Fitting a Minibinder to a Bacillaceae DNA Ligase Domain

This site poses a problem of mixed chemistry: hydrophobic side chains lie beside charged groups and polar backbone, across helix, strand and loop. A binder has to cover the greasy parts without stranding polar groups that would otherwise bond to water. The target is an ATP-dependent DNA ligase family profile domain-containing protein from Bacillaceae, possibly just one domain of it, and the binder is a helical minibinder of 64 residues. Nothing here is assayed: all structures and effects on binding are a model's predictions.

Target sequence: MINRFLKPMLPSLSTDLPKGENWVYEVKYDGFRCLLYWDESSIIMTSRNGHELHTIFPEIPYYLKNLQGKIKHLLPLLIDGELCILENQFKASFEQIQKRGRLKQNDRIKKASELFPSSFCSFDLLALEGKYIYQQLFLQRKEKLQHLLHMLGVHTDEVSLTSPINYIPFTSDKVKLEKTVQTHESEGIVAKDITNKWSPGERANKWIKVKNLRVNTFFILGYDTENGFFHVGVIKDQTVFFTGLFSHGISPEEKEALIQIVKKNQNGKSGSFISLEPSICVDLSYLELYKNQLRQPRFVSFRFDVHWEECTWESLQKSH

Starting binder: MKITEKELIKLLKEFKKNGDLSKEERIKVIEALLENANKNAADYLRKYFNPKEIKKFLRLLRER

A model of the two together, with the target as the first chain:
């Protein structure tokens, strides 16, 4: 007999995806971590913190109950996944699922389920035929999950916006997935070591998440000739507020052009730092704001369409 | 070598006509916008491009 819930295994955050023969990669969708328990009488969906999800997202158990005959011999099941409202094949809306997650009245829940349907995007199988399998290796668990989804009539090559249950595929092609995630502005990537097992409640180096970088617009404040960093800022409370510095992501030609303009239009010099009044705007990618500073910012592009006064602390905060 | 305002306008019109610029031309446009329109680049671009064209232009500059 299996429990309806196990404390989820959690990925560790990193700035870099691990490389090696034992690593595979999956799109990270932004929703509610969800364990889905399925037996002959019930489908129970439980959040990371133990809260009930199936009453708020009734379209999932309703859909699955209609397919139960196809997999009755495999019950009870325990499936690990992410409950999402999908925007496209590679991206979910955390805002939308948060809005749905706060609903309490049945009529509002029913209406929302029709207008903004959710999908259970499964990525692991923890129990099959009433027996735990999370002690098996990743590829064995993943293969069994894929087979289960095939029996339910789910195509497992890609996530479908119209399917109430999905399989999250994995790939060994790190570079291609990184480009796809960046292009579609999805949350990020989870790297999984195929030699490891699923462990209840563990936050370990078995699963490594890397968040897709955020992109926002800043103005140039100057250039430091000693270390080669440009300084950037925004307007906060009608004053210039320093928010970070970057040196990566800019081509040699672009860097030289920007350095020359900083030197030509400088507002002064203090040691190795050449200051510039706000004017030139750039997009930077970065992990997060940490203590009001950009973490790991990189140059993306010039924003010649933006006046520097538009780069405000308030607009930056809204994007988080 | 400095790129004049006339050269910048020529490159912007070329982009509007062809929908593309070579990598060398992208650098020249960047240099010219930094030099000739730094504080007023947005206003400068609006003289020659509608909002859809500006979006396409900026997407081109993002692609490397």
């Amino acid at each position: 007999m299996i429990n309806r819930f196990l404390k989820p295994m959690l990925p560790s955050l990193s700035t870099d995806l691990p490389k090696g023969e034992n690593w595979v990669y999956e799109v990270k969708y932004d929703g509610f971590r969800c364990l889905l328990y399925w037996d002959e009488s019930s489908i129970i969906m439980t959040s990371r913190n133990g809260h009930e999800l199936h009453t708020i997202f009734p379209e999932i158990p309703y859909y699955l109950k209609n397919l139960q005959g196809k997999i009755k011999h495999l019950l009870p099941l325990l499936i690990d996944g992410e409950l999402c409202i999908l925007e496209n094949q590679f991206k979910a809306s955390f805002e939308q699922i948060q809005k749905r997650g706060r609903l309490k009245q049945n009529d509002r829940i029913k209406k929302a389920s029709e207008l903004f349907p959710s999908s259970f995007c499964s990525f692991d199988l923890l129990a099959l035929e009433g027996k735990y399998i999370y002690q098996q290796l990743f590829l064995q668990r993943k293969e069994k999950l894929q087979h289960l989804l095939h029996m339910l009539g789910v195509h497992t090559d890609e996530v479908s916006l119209t399917s109430p249950i999905n399989y999250i595929p994995f790939t060994s092609d790190k570079v291609k997935l990184e480009k796809t995630v960046q292009t579609h502005e999805s949350e990020g990537i989870v790297a999984k070591d195929i030699t490891n097992k699923w462990s209840p409640g563990e936050r370990a180096n078995k699963w490594i998440k890397v968040k897709n970088l955020r992109v926002n617009t800043f103005f140039i404040l100057g250039y430091d000739t000693e270390n080669g960093f440009f300084h950037v800022g925004v307007i906060k409370d009608q004053t210039v507020f320093f928010t970070g510095l970057f040196s990566h992501g800019i081509s040699p030609e672009e860097k030289e052009a920007l350095i020359q303009i900083v030197k030509k239009n400088q507002n002064g010099k203090s040691g190795s730092f050449i200051s510039l009044e706000p004017s030139i705007c750039v997009d930077l990618s970065y992990l997060e704001l940490y203590k009001n500073q950009l973490r790991q910012p990189r140059f993306v592009s010039f924003r010649f369409d933006v006046h520097w006064e538009e780069c405000t602390w308030e607009s930056l905060q809204k994007s988080h | 070598m400095k790129i004049t305002e006339k050269e910048l306008i020529k490159l912007l019109k070329e982009f509007k006509k062809n929908g593309d610029l070579s990598k060398e031309e992208r650098i020249k446009v960047i240099e010219a916008l930094l030099e000739n329109a730094n504080k007023n680049a947005a206003d400068y671009l609006r003289k020659y491009f509608n909002p859809k064209e500006i979006k396409k232009f900026l997407r081109l500059l993002r692609e490397r």

Each candidate is made from the best design so far and compared with it. Residues numbered up to 64 belong to the binder, and those above 200 belong to the target.

Candidate 1. What happens with Leu34Ile, in the binder's second helix?

Result: Predicted affinity falls sharply. Leu34 rests among the target's Ala257, Leu258, Ile261, Ile280, Phe302 and Phe304. Isoleucine keeps most of these but loses Leu258, and the neighboring Glu35 no longer lies against Ile261 and Lys264. The two side chains are isomers, so shape is the likely issue: isoleucine branches closer to the backbone, which may suit both the helix and this hydrophobic patch less well. Leu34 stays.

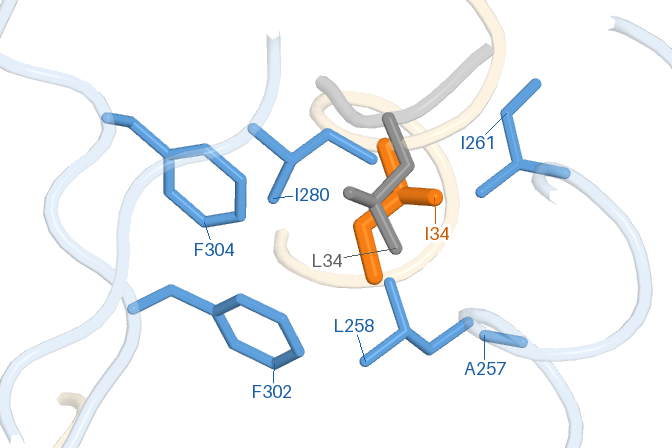
Leu34Ile beside target Leu258, Ile261, Phe302 and Phe304, with the old side chain in gray, the new one in orange and target residues in blue. Here and below, any dashes link polar atoms that lie close in one sampled model; the text goes by what most predictions agree on, which may be fewer bonds.

Candidate 2. How does Asn18Thr, in the first helix, fare?

Result: Computed binding is essentially unchanged. Neither residue makes a lasting contact with the target, so this exchange of small polar side chains has little to act on. The edit is not kept.

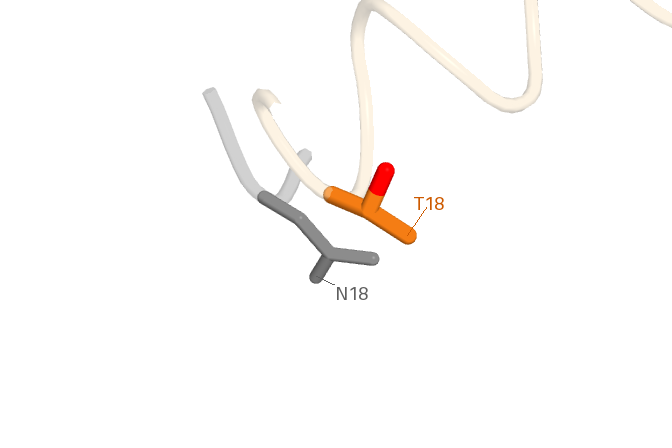
Asn18Thr, with no target residue near enough to be drawn.

Candidate 3. What does Leu33Phe/Ala42Val do, across the second and third helices?

Result: Predicted affinity holds about level. Phenylalanine at 33 meets the target's Phe304, as leucine does. Valine at 42 keeps alanine's contacts with Asp305 and His307 and adds Val306, but the main-chain hydrogen bond to Phe304 disappears. The binder's Arg46 also gains a salt bridge to Glu310. Gains and losses may cancel, though the edits cannot be judged separately. Neither is kept.

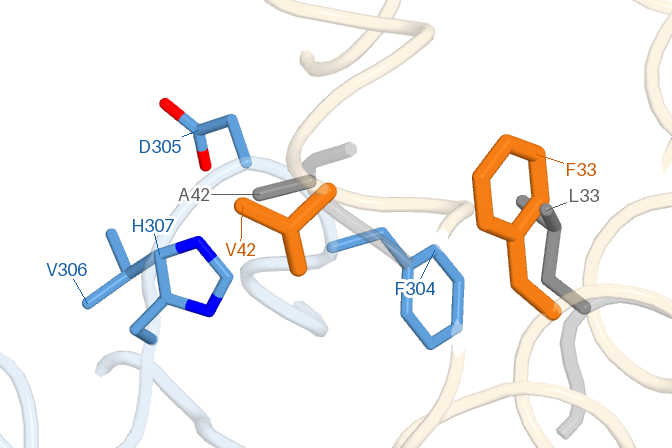
Leu33Phe/Ala42Val with target Phe304, Asp305, Val306 and His307.

Candidate 4. What follows from Asp43Ser, in the third helix?

Result: The candidate performs about the same in silico. Asp43 forms a hydrogen bond to the target's His307, which the shorter serine only grazes. That bond may be worth little, or the Arg46 salt bridge to Glu310, which appears again, may make up for it. Asp43 stays.

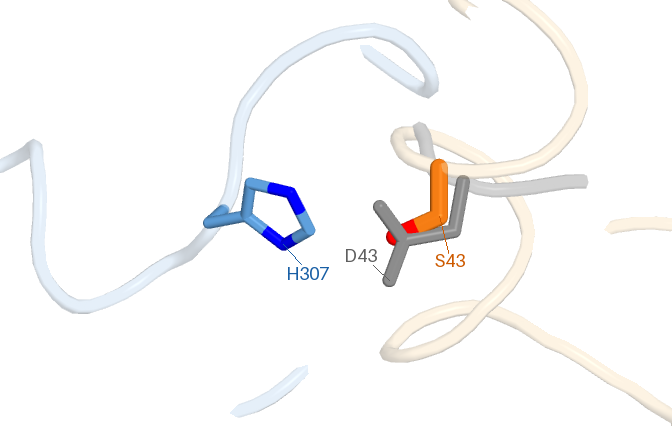
Asp43Ser beside target His307.

Candidate 5. How does Leu58Phe, in the fourth helix, compare?

Result: Computed binding goes down. Leu58 touches the target's Asp305, while phenylalanine spreads along Phe302, Arg303, Phe304 and Asp305. The Arg46 salt bridge to Glu310 appears, but the binder's Leu61 loses Phe304. The ring may crowd out its neighbor while offering nothing to the polar groups here, so wider contact need not mean a better fit. The edit is dropped.

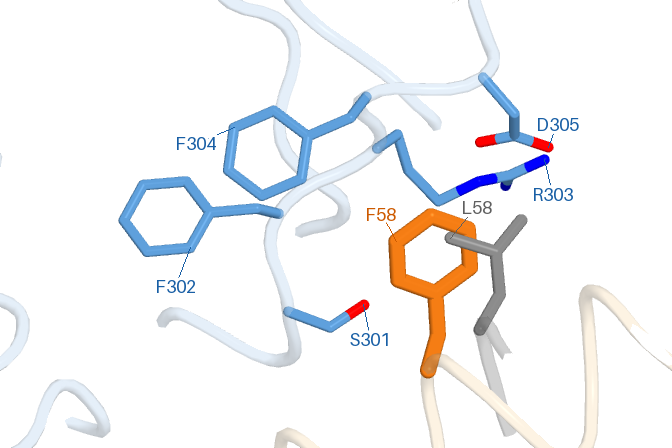
Leu58Phe along the target stretch from Ser301 to Asp305.

Candidate 6. What is the effect of Leu58Met/Leu61Asp, both in the fourth helix?

Result: The pair is computed to be strongly unfavorable. Methionine at 58 trades Asp305 for Phe304. Position 61 gives up its hydrophobic contact with Phe304 and places a negative charge near the target's Glu254. Arg46 and Arg62 find some new contacts, but Arg64 loses its salt bridge to Glu254, and Ala42 its hydrogen bond to Phe304. Repulsion and lost packing at 61 are plausible causes, although neither edit is tested alone. Both are discarded.

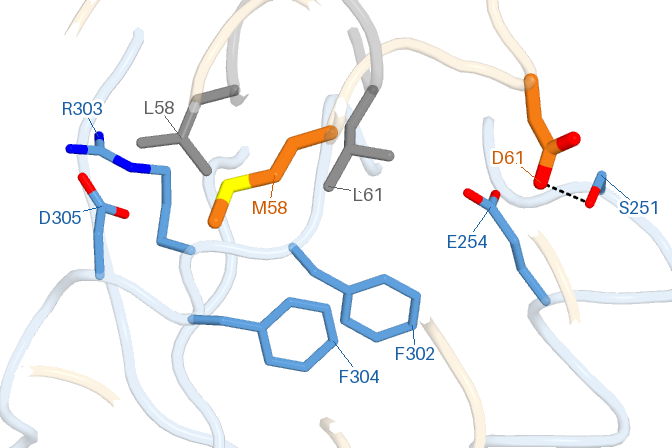
Leu58Met/Leu61Asp near target Glu254, Phe304 and Asp305.

Candidate 7. What comes of Glu35Gln, in the second helix?

Result: Predicted affinity hardly moves. Glu35 lies against the target's Ile261 and forms a salt bridge with Lys264. Neutral glutamine keeps only Ile261. The bridge therefore seems to add little, as is common for charge pairs that compete with water. Glu35 stays.

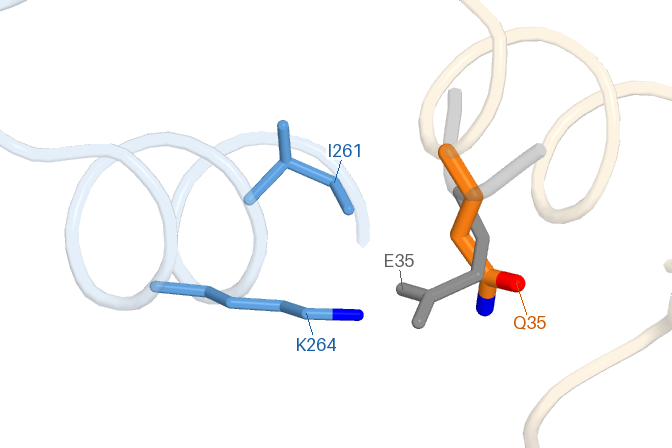
Glu35Gln with target Ile261 and Lys264.

Candidate 8. How does Leu33Val, in the same helix, perform?

Result: It underperforms in silico. Both side chains touch the target's Phe304, and the binder's Leu58 now does too, so the contacts alone do not explain the drop. Valine is shorter and less favorable in helices than leucine or the phenylalanine of candidate 3, so it may cover the ring less fully. Leu33 stays.

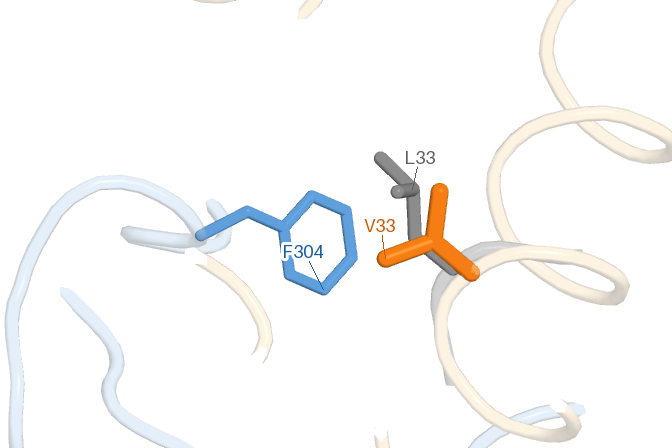
Leu33Val beside target Phe304.

Candidate 9. What happens with Ala42Met/Arg62His, in the third and fourth helices?

Result: Predicted affinity is much lower. Methionine at 42 keeps Asp305 but loses His307 and the main-chain hydrogen bond to Phe304. Histidine at 62 touches Ser301 and Phe302, where arginine touches Val300 and Ser301. Leu58 gains Phe304, but the binder's Leu45 loses it, Ile54 loses Asp305, and Glu35 stops lying against Lys264. Such scattered losses suggest that the binder sits differently, and either edit could be responsible. Neither is kept.

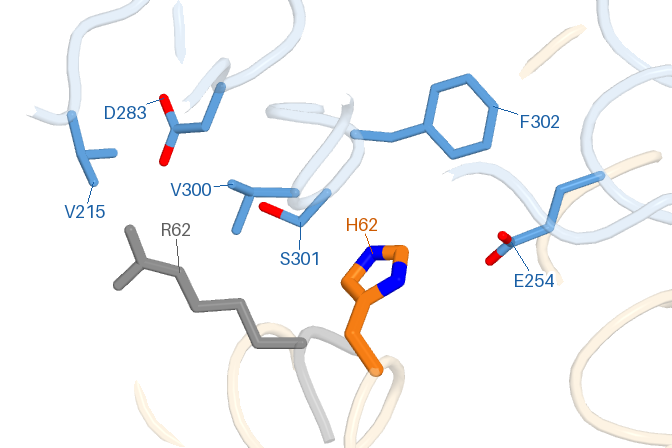
Arg62His near target Asp283, Val300, Ser301 and Phe302.

Candidate 10. What does Leu45Trp/Arg46Ser do in the third helix?

Result: Computed binding goes down steeply. Tryptophan still reaches the target's Phe304, as Leu45 does, while serine gives up Arg46's faint contact with Asp305 and His307. Asn40 gains a hydrogen bond to His307 and Leu58 meets Phe304, but Ile30 loses Phe304, Ile54 loses Asp305, and the Arg64 salt bridge to Glu254 breaks. The bulky ring may push its neighbors out of place, though the loss of arginine could contribute. Both edits are dropped.

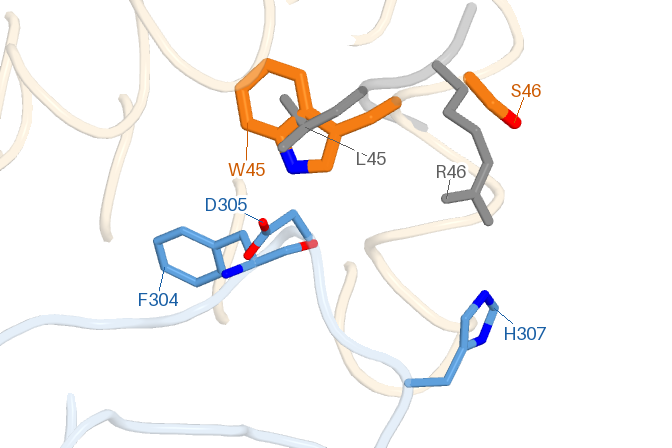
Leu45Trp/Arg46Ser with target Phe304, Asp305 and His307.

Candidate 11. How does Arg62Leu, near the end of the fourth helix, fare?

Result: This edit is computed to be highly unfavorable. Leucine keeps the target's Ser301 but loses Val300, and the Arg46 salt bridge to Glu310 appears without rescuing the design. Histidine in candidate 9 also misses Val300. Arginine's reach probably matters, and perhaps its charge, since the target's Asp283 is nearby. Arg62 stays.

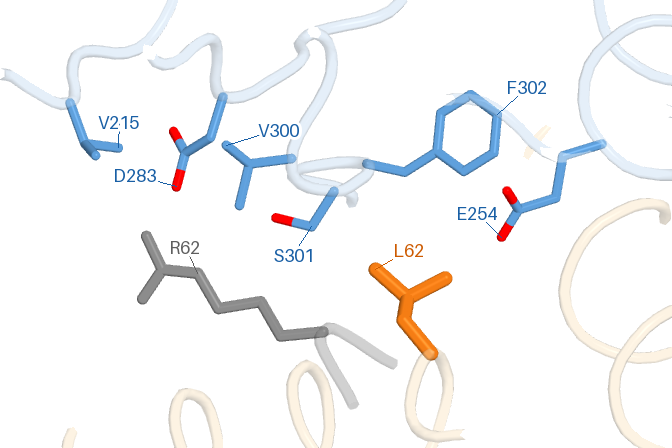
Arg62Leu near target Asp283, Val300 and Ser301.

Candidate 12. What is the effect of Leu58Gln, in the fourth helix?

Result: Predicted affinity rises. Glutamine keeps leucine's contact with the target's Asp305, adds Arg303, and forms a hydrogen bond to the backbone of Phe302, while Arg62 slips off Ser301. An amide can pair with exposed backbone in a way that leucine, phenylalanine and methionine side chains cannot, which probably explains the gain. The edit is carried forward, and this becomes the best design so far.

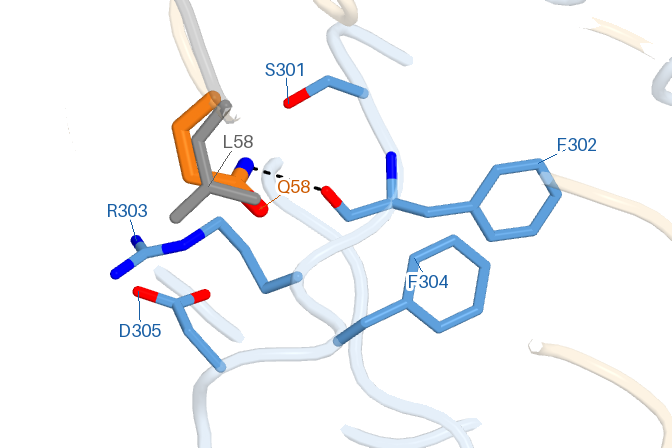
Leu58Gln along the target stretch from Ser301 to Asp305.

Candidate 13. What follows from Lys39Pro/Ala42Pro, in the loop before the third helix and in that helix's first turn?

Result: The pair outperforms the best design so far in silico. Lys39 has no lasting target contact, whereas Pro39 touches Ser279. Pro42 lacks a backbone NH, and it replaces alanine's hydrogen bond to Phe304 with packing against that residue, while keeping Asp305, Val306 and His307. Gln58 gains a hydrogen bond to the Phe304 backbone, and Arg62 regains Ser301. Arg46 loses a bond to the Asp305 backbone and Leu34 loses Leu258, so that contact alone is unlikely to explain candidate 1.

Proline restricts the backbone and is well tolerated at the start of a helix, so the pair may hold this segment in a useful shape. Neither edit can take the credit alone. Both are carried forward alongside Gln58.

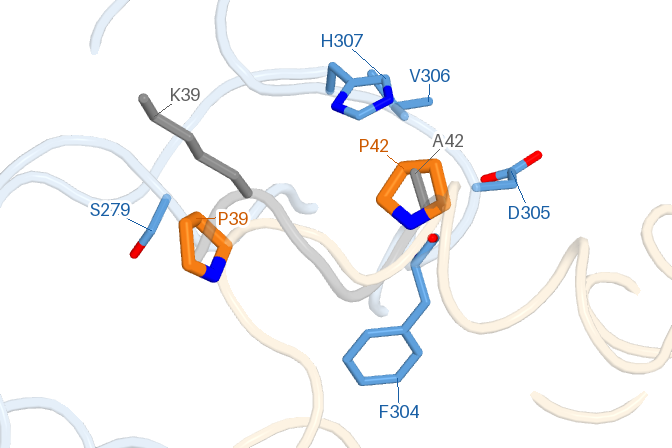
Lys39Pro/Ala42Pro with target Ser279 and the stretch from Phe304 to His307.

Candidate 14. How does Leu45Phe, in the third helix, compare?

Result: Predicted affinity falls a long way. Leu45 touches the target's Phe304, but phenylalanine makes no lasting contact at all. Pro42 also loses Phe304, and Arg62 loses Ser301. Together with the tryptophan of candidate 10, this suggests that an aromatic ring fits poorly in the space leucine fills. Leu45 stays.

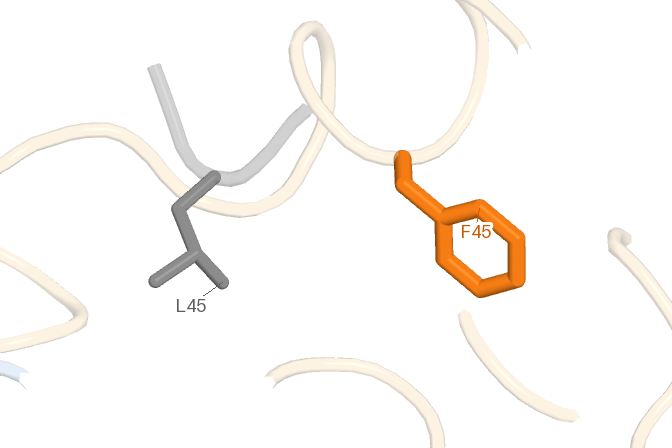
Leu45Phe, with the old binder laid onto the new pose and no target residue near enough to be drawn.

Candidate 15. What comes of Ile54Met, in the fourth helix?

Result: Computed binding stays much the same. Both residues touch the target's Asp305, and the binder's Asn38 picks up Ile280 without evident benefit. The position seems to accept either hydrophobic shape. The edit is not kept.

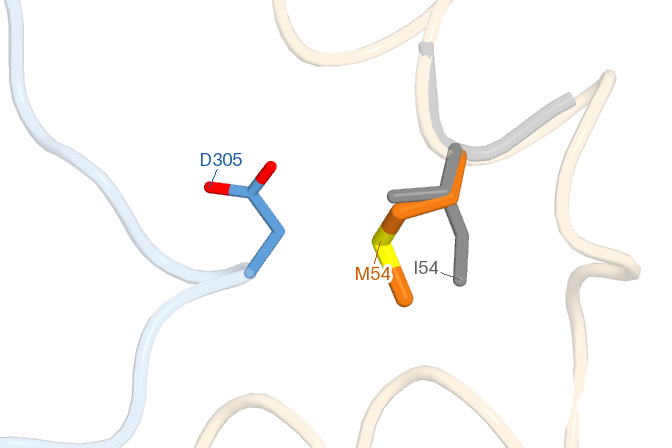
Ile54Met beside target Asp305.

The best design overall is candidate 13, which carries Lys39Pro/Ala42Pro/Leu58Gln. Its predicted affinity is much higher than that of the starting binder, and its interface is modelled with confidence.

Final binder: MKITEKELIKLLKEFKKNGDLSKEERIKVIEALLENANPNAPDYLRKYFNPKEIKKFQRLLRER

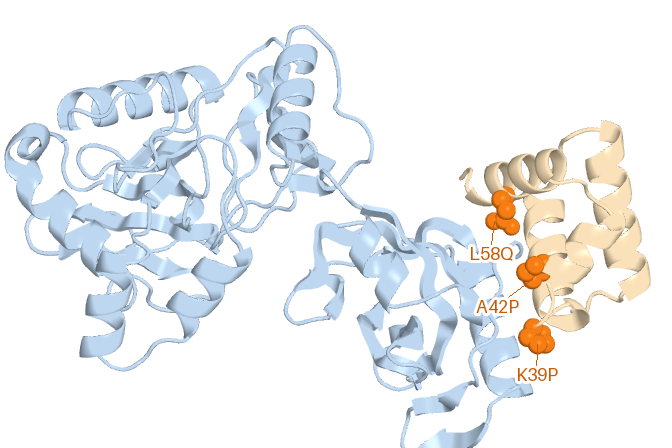
The whole final complex, with the target in pale blue, the binder in pale orange and the side chains that differ from the start as orange spheres.

What does this target want from a binder? The predictions favor a close hydrophobic fit around the target's Phe304, supplied by the binder's Ile30, Leu33, Leu34, Ala41, Pro42, Leu45 and Leu61. Leucine is the preferred side chain at 34, where it also reaches Ile261, Ile280 and Phe302, and at 45. Beside this core, they favor glutamine at 58 to bond with the backbone of Phe302 and Phe304, and prolines together at 39 and 42. They also favor arginine at 62, which in the final model spans Val300 and Ser301 and forms a salt bridge with Asp283. Arg64, never edited, anchors the binder's tail to Glu254 and to the backbone of Gly249 and Val300.

The predictions argue against valine at 33, isoleucine at 34, aromatic rings at 45 or 58, and a shorter side chain at 62. An acid at 61, near Glu254, also looks risky, though it is tested only in a pair. Positions 18, 35, 43 and 54 tolerate the edits tried, with no computed gain.